The starting design is a 71-residue minibinder that lays its first helix and its second strand against a 2-deoxy-5-keto-D-gluconate 6-phosphate aldolase domain-containing protein from Hyphomicrobiales. All structures and outcomes here come from computational prediction, not measurement, and real binding may differ.

Target sequence: MNKTLDLITIGRSSVDLYGSQIGDKTDDMSAARLICRIYEIGIYPDWWKLEPMETDMAWQNACNEVAAHDPHCRGVVVLGLASDEETLGQRLRSAACHPLVKGFAVERTIFGDAARKWLSGQVSDEEAVAIMVGKYSNLCAVWDEARQGAGILDGEKQAK

Starting binder sequence: VSSFTIVFVKKVKNKEEREEFVESVLLFVLPLFLLFGKDSVDVEIFNFDDDDDDDDDDDDSSTVMVSITVS

The predicted pose of the binder on its target:
Amino acid sequence: MNKTLDLITIGRSSVDLYGSQIGDKTDDMSAARLICRIYEIGIYPDWWKLEPMETDMAWQNACNEVAAHDPHCRGVVVLGLASDEETLGQRLRSAACHPLVKGFAVERTIFGDAARKWLSGQVSDEEAVAIMVGKYSNLCAVWDEARQGAGILDGEKQAK
Amino acid sequence: VSSFTIVFVKKVKNKEEREEFVESVLLFVLPLFLLFGKDSVDVEIFNFDDDDDDDDDDDDSSTVMVSITVS
């Protein structure tokens, strides 16, 4: 069966209208249980968009759940939910250690300040885009360094 | 009906190509913020490893996908 249509949760709400909000059972299995429930109702997304997790065990459990149910899933994307670039970098660094987490989806963190400045006439087109590209490139560097440190992109060592 | 999605995909061989591609897409996105409002334009940037074994000698190659949804 071709995976031509998938459930993609976009925005600050992640996977579920309910589960993550009732945090009295938020633990290293919370995301994995939600993923399992989505598969049980027959939804097989190409990409899972997941909120940043607090522990490597939570990431590992979630990734194991995806791999167990759907060998055709392209992977997991960590949502860039952070109020600042430093926090976002830490969250990306943690997620990047897990092979199935293939990238990140960012919008407001990477674009918000530059877009606001551009819309108010404070910066030119080129200046706004340079700010956005600079932030994107910094996050990519954080991501790439974390994946190399975990051995995921380590066909070669990073250039000396 | 005013909702639409535009997807840009490129296999990039290095960090320089990645930045150039994203720069070009973001220049395209700026007018959309003005025309539709920044809260109506969602931009998601994915980097992911290329599954394709037809890579050249570039070990750092990856795929960048930019999805732009206007609603």

The binder's helix rests on a largely nonpolar, helical face of the target, with binder L26, L30, F33 and L34 spread over target F111, A115, W118, V129 and M132. The binder's strand runs from V43, beside target F111, to F48, beside target W47, and D49, which forms a salt bridge with target R147.

Round 1. Where does F33W+F48I stand relative to the starting design in binding the target?

Prediction: Ahead, and it becomes the current lead. In the binder's helix, F33 touches target A115, whereas the larger W33 also reaches W118 and M132. On the strand, I48 keeps the contacts with target W47 and K102 and adds V77. Both substitutions plausibly bury more nonpolar surface, and the credit cannot be divided between them.

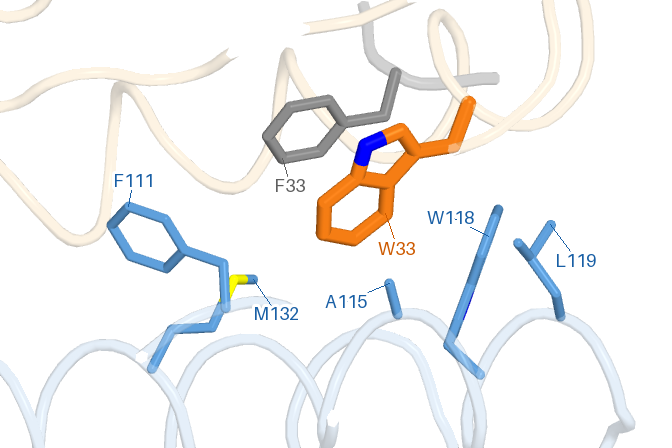
F33W, with the old side chain gray, the new one orange, and target F111, A115, W118, L119 and M132 blue. Dashes in these pictures mark polar contacts in a single prediction; the text goes by what most predictions agree on, which may be fewer bonds.

Round 2. If E23K is made in the current lead, is the result a stronger or weaker binder?

Prediction: Neither, so the lead is unchanged. Binder E23, on the helix, touches target V129 and V133, and K23 keeps only V129. Neither side chain forms a salt bridge with the target, which may be why reversing the charge matters little.

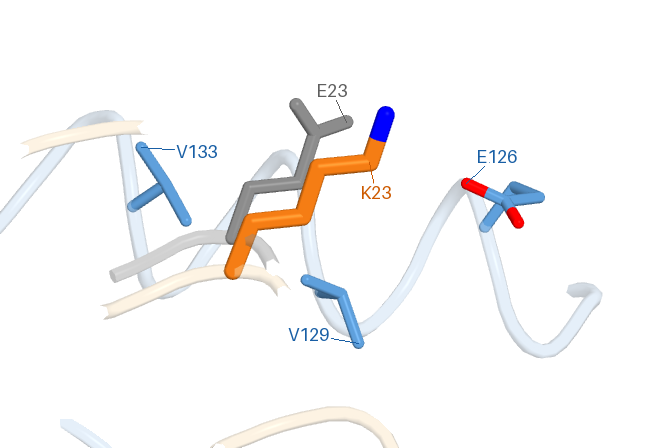
E23K beside target E126, V129 and V133.

Round 3. Compare L34E+K38R+N47S with the current lead: which binds more tightly?

Prediction: The current lead. Binder E34 still touches target W118, but puts a charge where leucine offered a nonpolar surface. In the loop, R38 keeps target A115 and L119 and adds a backbone hydrogen bond to R108. On the strand, S47 preserves the hydrogen bonds to target F104 and Y136. With the old contacts intact, the cause of the decline is unclear.

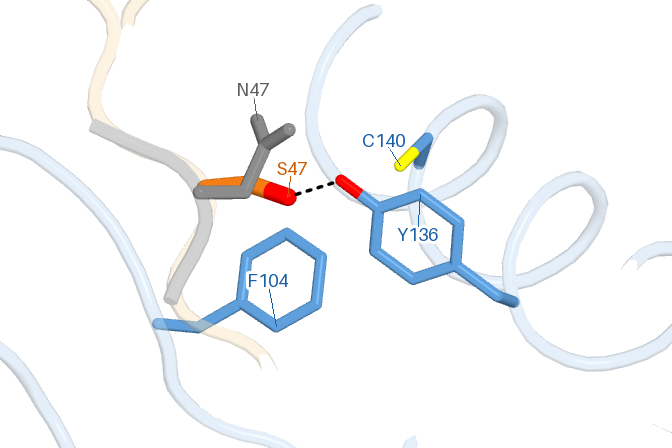
N47S with target F104, Y136 and C140.

Round 4. Where does D51E stand against the current lead in binding?

Prediction: Level, and it is not kept. Binder D51 sits in a loop with no lasting target contact, while the longer E51 forms a salt bridge with target K102. Water competes for exposed charges, so this pairing may be worth little.

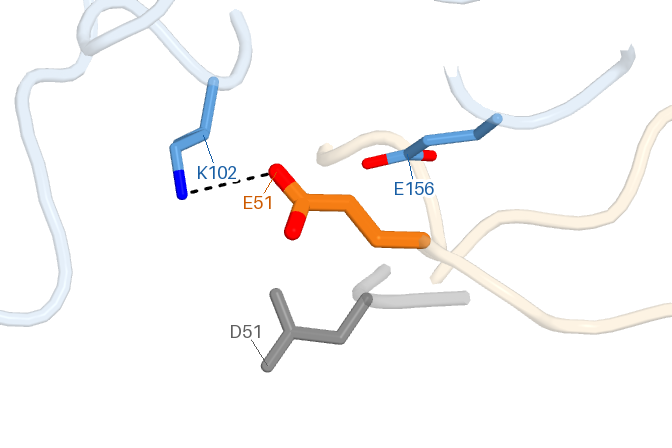
D51E near target K102 and E156.

Round 5. Would you call E19D+V64A a stronger or weaker binder than the current lead?

Prediction: Neither, and the lead stays. On the helix, binder D19 reproduces the contact with target V133 and the hydrogen bond to S137. On the third strand, residue 64 only grazes target Y136 as either valine or alanine. Nearby contacts reshuffle, and binder N47 loses its hydrogen bond to Y136, with no net effect.

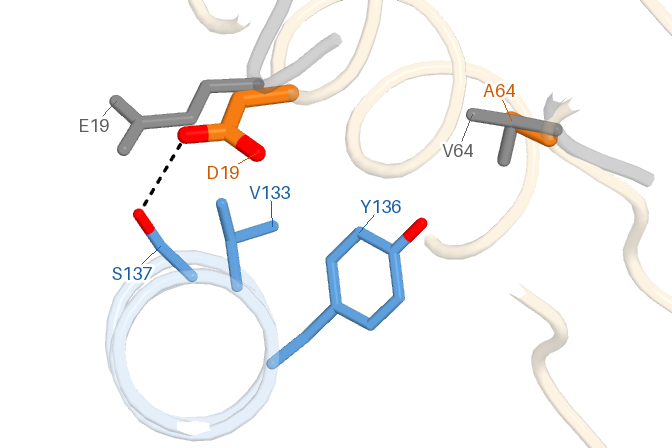
E19D and V64A with target V133, Y136 and S137.

Round 6. Which binds more tightly, E19R or the current lead?

Prediction: They look equivalent, so E19R is set aside. Binder R19 stays against target V133 but gives up the hydrogen bond to S137. Since glutamate, aspartate and arginine perform alike, neither that bond nor the sign of the charge seems important here.

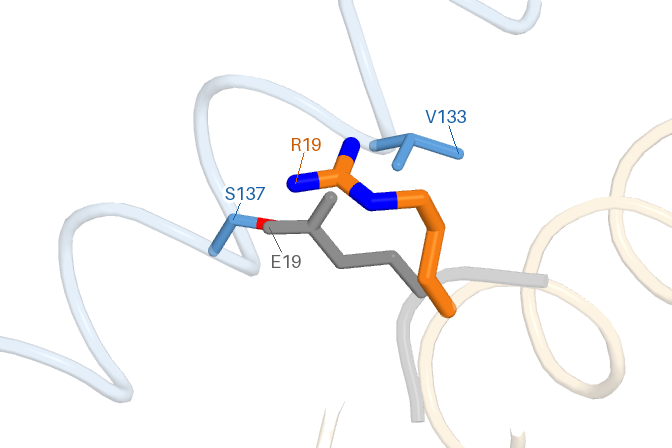
E19R beside target V133 and S137.

Round 7. Where does L26W+W33M+V43W stand relative to the current lead?

Prediction: Behind. In the middle of the binder's helix, W26 trades target V129 for V133 and Y136, while M33 loses the contact W33 makes with target M132. On the strand, W43 stays on target F111 and adds contact and a backbone hydrogen bond with R108. Two new tryptophans may crowd the region around F111, or the smaller residue 33 may be the cost.

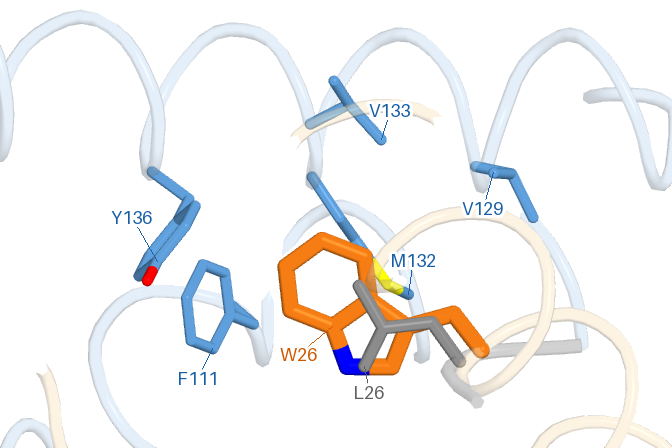
L26W among target F111, V129, M132, V133 and Y136.

Round 8. With L34R, is the result a stronger or weaker binder?

Prediction: Comparable to the current lead, which stays. Binder R34 lies against target W118 as leucine does, and arginine's long side chain can suit an aromatic face. Binder V43 gains a backbone hydrogen bond with target R108, while both V43 and L26 lose touch with F111. Position 34 apparently need not be nonpolar.

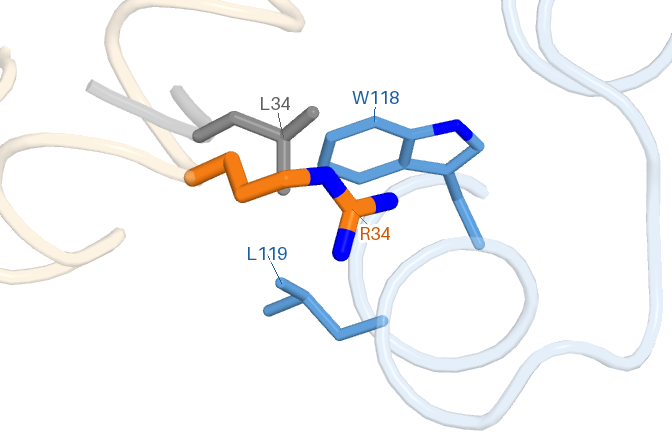
L34R next to target W118 and L119.

Round 9. Compare D39N+E44Q+I45Y with the current lead: which binds more tightly?

Prediction: The current lead, by a wide margin. Binder I45 pairs its backbone with target V106 and sets its side chain against F111 and Y136, but Y45 retains only Y136. Binder Q44 removes a like-charge approach to target E107, yet only brushes A105, which E44 contacts firmly. In the loop, N39 gains a backbone hydrogen bond to target R108. A likely reading is that the bulky tyrosine disturbs the strand pairing, although it is not tested alone.

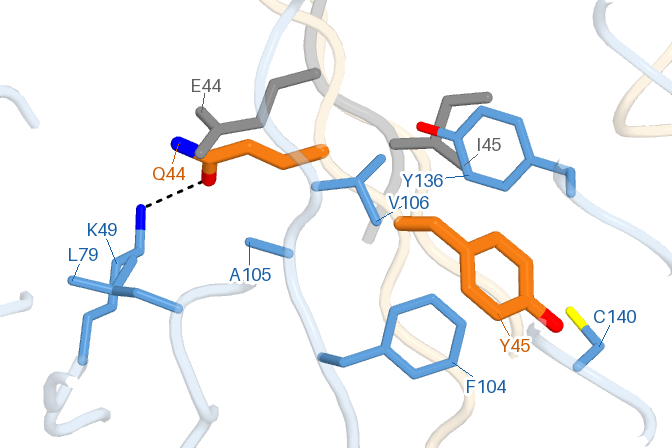
I45Y and E44Q with target K49, F104, A105, V106 and Y136.

Round 10. Where does L30E+I48T stand against the current lead in binding?

Prediction: Behind. Binder L30 rests on target W118, D125 and V129, whereas E30 loses V129 and brings its negative charge close to D125. Binder T48, smaller and more polar than isoleucine, loses target V77. Charge repulsion and reduced nonpolar contact could both contribute.

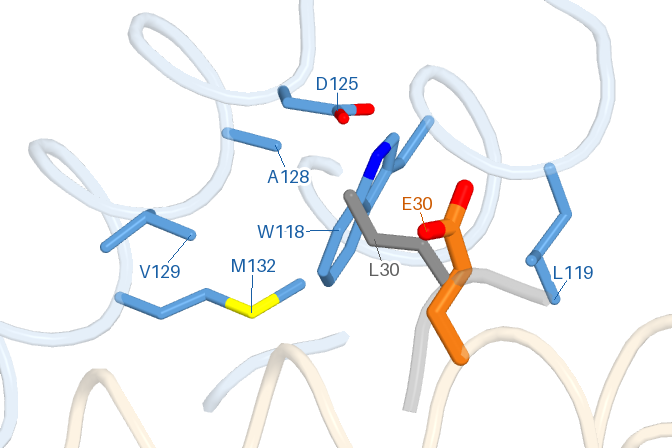
L30E among target W118, D125, A128, V129 and M132.

Round 11. If W33F+N47F is made, does the binder become stronger or weaker?

Prediction: Weaker than the current lead. Binder F33 only skims target W118 and L119, losing the tryptophan's hold on A115 and M132. Binder F47 keeps the backbone pairing with target F104 and spreads over Y136, C140 and W143, but its ring cannot hydrogen bond to Y136. The result fits a preference for tryptophan at 33 without isolating it.

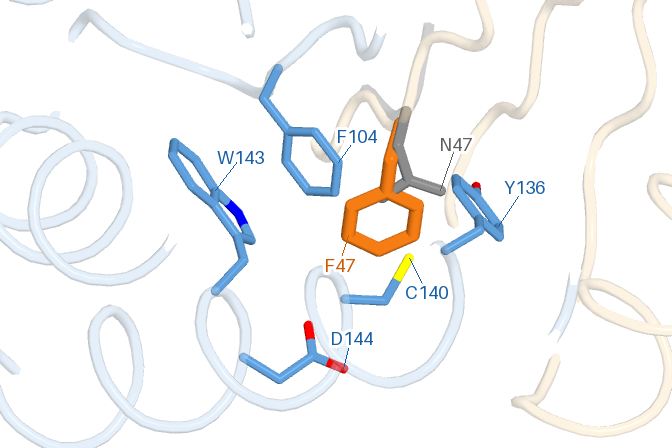
N47F with target F104, Y136, C140, W143 and D144.

Round 12. Which binds more tightly, R18M+E19S+V43L or the current lead?

Prediction: The current lead. Early in the helix, binder M18 keeps target Y136 and C140 but cannot form arginine's salt bridge with D144, and the short S19 scarcely reaches target V133 and S137. Binder L43 remains on target F111 and adds a backbone hydrogen bond with R108. A looser hold at the start of the helix or extra bulk at 43 could be responsible.

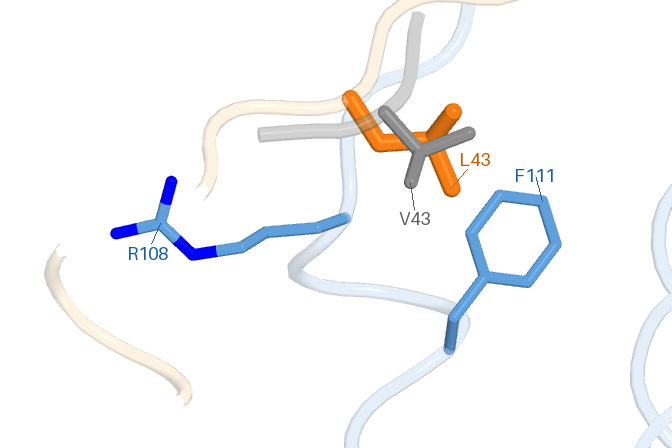
V43L beside target R108 and F111.

Round 13. Where does V43T stand relative to the current lead?

Prediction: Ahead, and it takes over as the lead. Binder T43 touches target F111 just as valine does. Elsewhere, binder L27 gains contact with target D125 and binder D42 loses a salt bridge with target R108. Threonine keeps valine's strand-friendly branched shape and adds a hydroxyl that may suit a partly exposed site, but the contacts do not account for the gain.

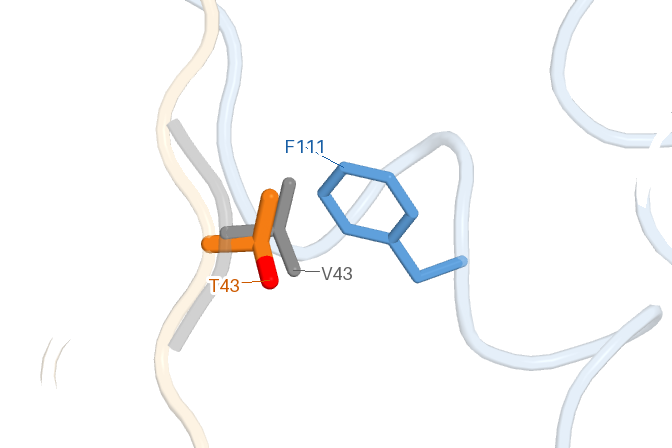
V43T against target F111.

Round 14. Does L30F+D42S+N47F give a stronger or weaker binder than the current lead?

Prediction: Much weaker. Binder F30 adds target A128 and M132 to leucine's contacts, and on the strand S42 replaces a like-charge approach to target E107 with a hydrogen bond. Binder F47 again reaches target C140 and W143 while giving up the hydrogen bond to Y136. However, binder L26, L27 and D49 lose contacts with target V129, D125 and W143, respectively, suggesting that the new rings displace their neighbours.

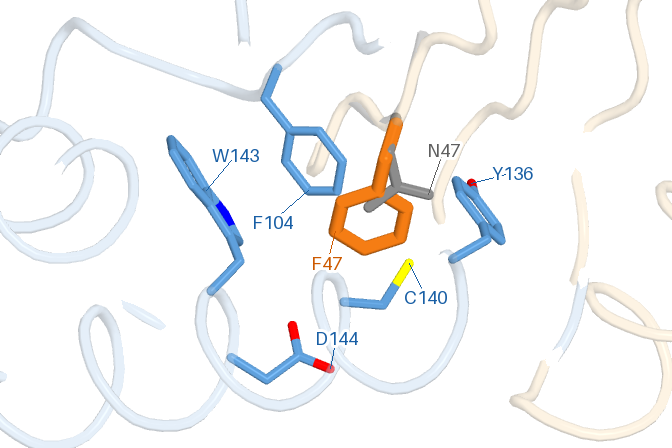
N47F among target F104, Y136, C140, W143 and D144.

Round 15. Compare D51Y with the current lead: which binds more tightly?

Prediction: Neither, so the lead stands. Binder residue 51 makes no persistent target contact as aspartate or tyrosine. Together with D51E, this suggests that the loop position contributes little.

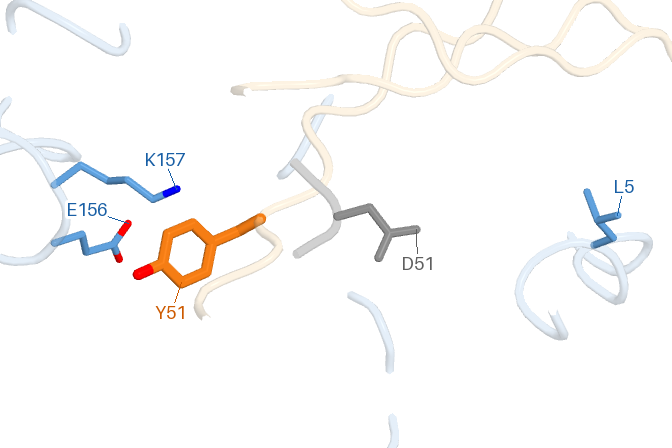
D51Y with target L5, E156 and K157.

Round 16. Where does V9I stand against the current lead in binding?

Prediction: Level, and it is not adopted. Binder V9, on the first strand, only grazes target I8, and I9 has no consistent target contact. An extra carbon so far from the main interface probably has little to act on.

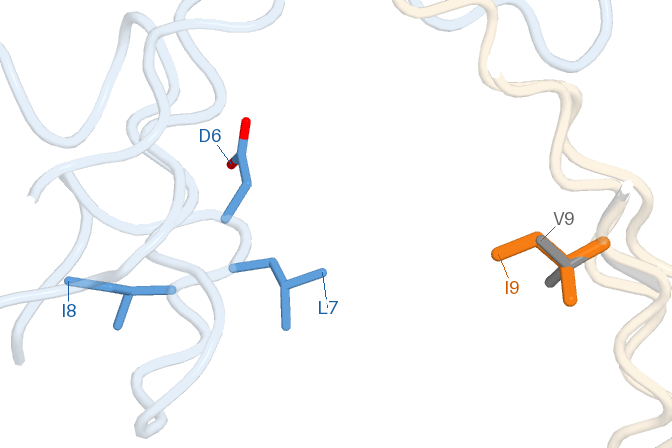
V9I with target D6, L7 and I8.

Round 17. If L26F+K38P+N47H is made, is the result a stronger or weaker binder?

Prediction: Stronger, and it becomes the current lead. Binder F26 keeps target F111, V129 and M132 and adds V133, without surrendering V129 as W26 does. Binder H47 retains the hydrogen bonds to target F104 and Y136 while laying its ring against Y136 and C140. In the loop, P38 keeps target L119, lets go of A115 and may stiffen the backbone. The binder shifts, bringing its V22 onto target V133 and its W33 onto target A114. A closer overall fit is plausible, but no one substitution can claim it.

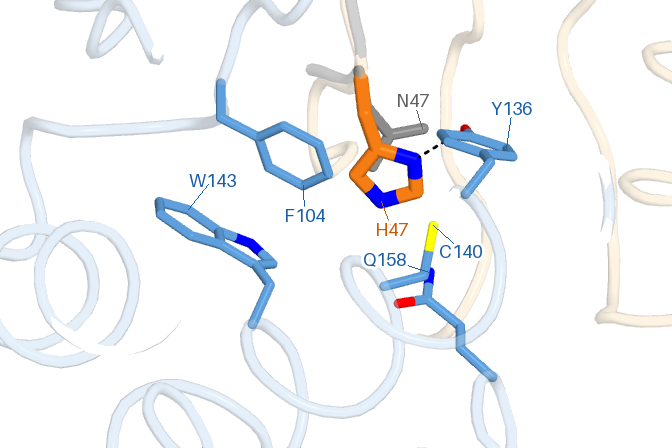
N47H with target F104, Y136, C140, W143 and Q158.

Round 18. Which binds more tightly, D60N or the current lead?

Prediction: They look equivalent, and the lead is retained. Binder D60, in the long acidic loop, touches the like-charged target E156. N60 removes the repulsion but also the contact, and in so flexible a region both may be minor.

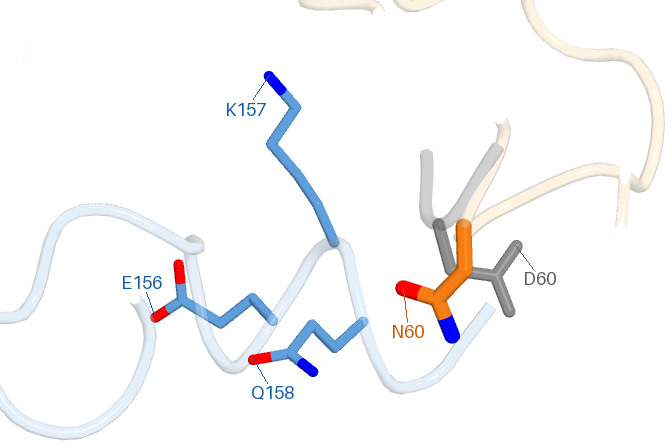
D60N near target E156, K157 and Q158.

Round 19. Where does K15E+L30M+T63A stand relative to the current lead?

Prediction: Far behind. Binder M30 adds target V129 and M132 to leucine's W118 and D125. Binder E15, on the helix, just approaches target S137, and residue 63, on the third strand, stays off the target. The binder shifts, and its V22, F26 and W33 lose target V133, V129 and A114, respectively. Despite some gains elsewhere, methionine may be intruding on its neighbours, though the other substitutions could also matter.

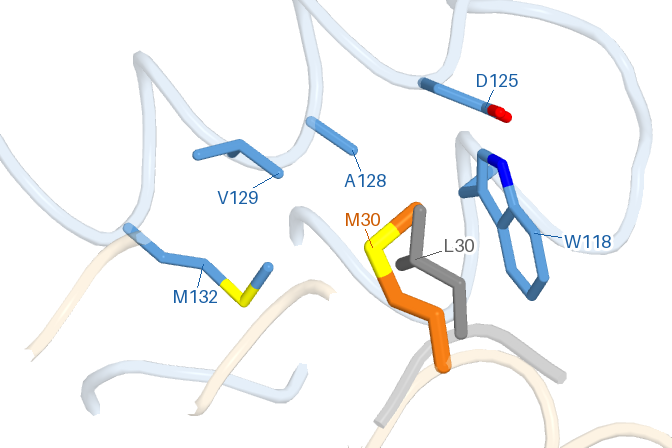
L30M among target W118, D125, A128, V129 and M132.

The best design overall comes from round 17 and carries L26F+F33W+K38P+V43T+N47H+F48I. It is predicted to bind far better than the starting design, with a confidently modelled interface.

Final binder sequence: VSSFTIVFVKKVKNKEEREEFVESVFLFVLPLWLLFGPDSVDTEIFHIDDDDDDDDDDDDSSTVMVSITVS

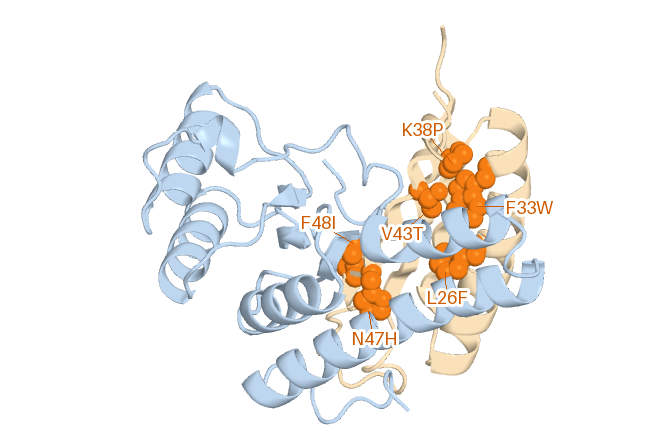
The whole final complex, with the target pale blue, the binder pale orange, and the side chains that differ from the start as orange spheres.

On the target's helical face, around F111, W118, V129 and M132, the predictions favor nonpolar side chains of well-matched size: phenylalanine at binder position 26, leucine at 30 and tryptophan at 33. Every variant that replaces L30 or W33 is predicted to bind less well, although each carries other substitutions too. Binder R18, against target Y136 and C140, also seems worth keeping.

Along the strand, they favor intact backbone pairing with target K102, F104 and V106. The preferred binder side chains are threonine at 43, isoleucine at 45, a hydrogen-bonding histidine at 47 and isoleucine at 48, with D49 facing target R147 and proline at 38 in the preceding loop. Of the retained substitutions, only V43T is shown to help on its own. Binder positions 9, 19, 23, 51 and 60 tolerate the changes tried, and 34 accepts arginine.

The predictions point away from an acid at binder position 30, next to target D125, from larger side chains at 43 and 45, and from phenylalanine at 47. Above all, they discourage adding contacts at one position when its neighbours lose theirs.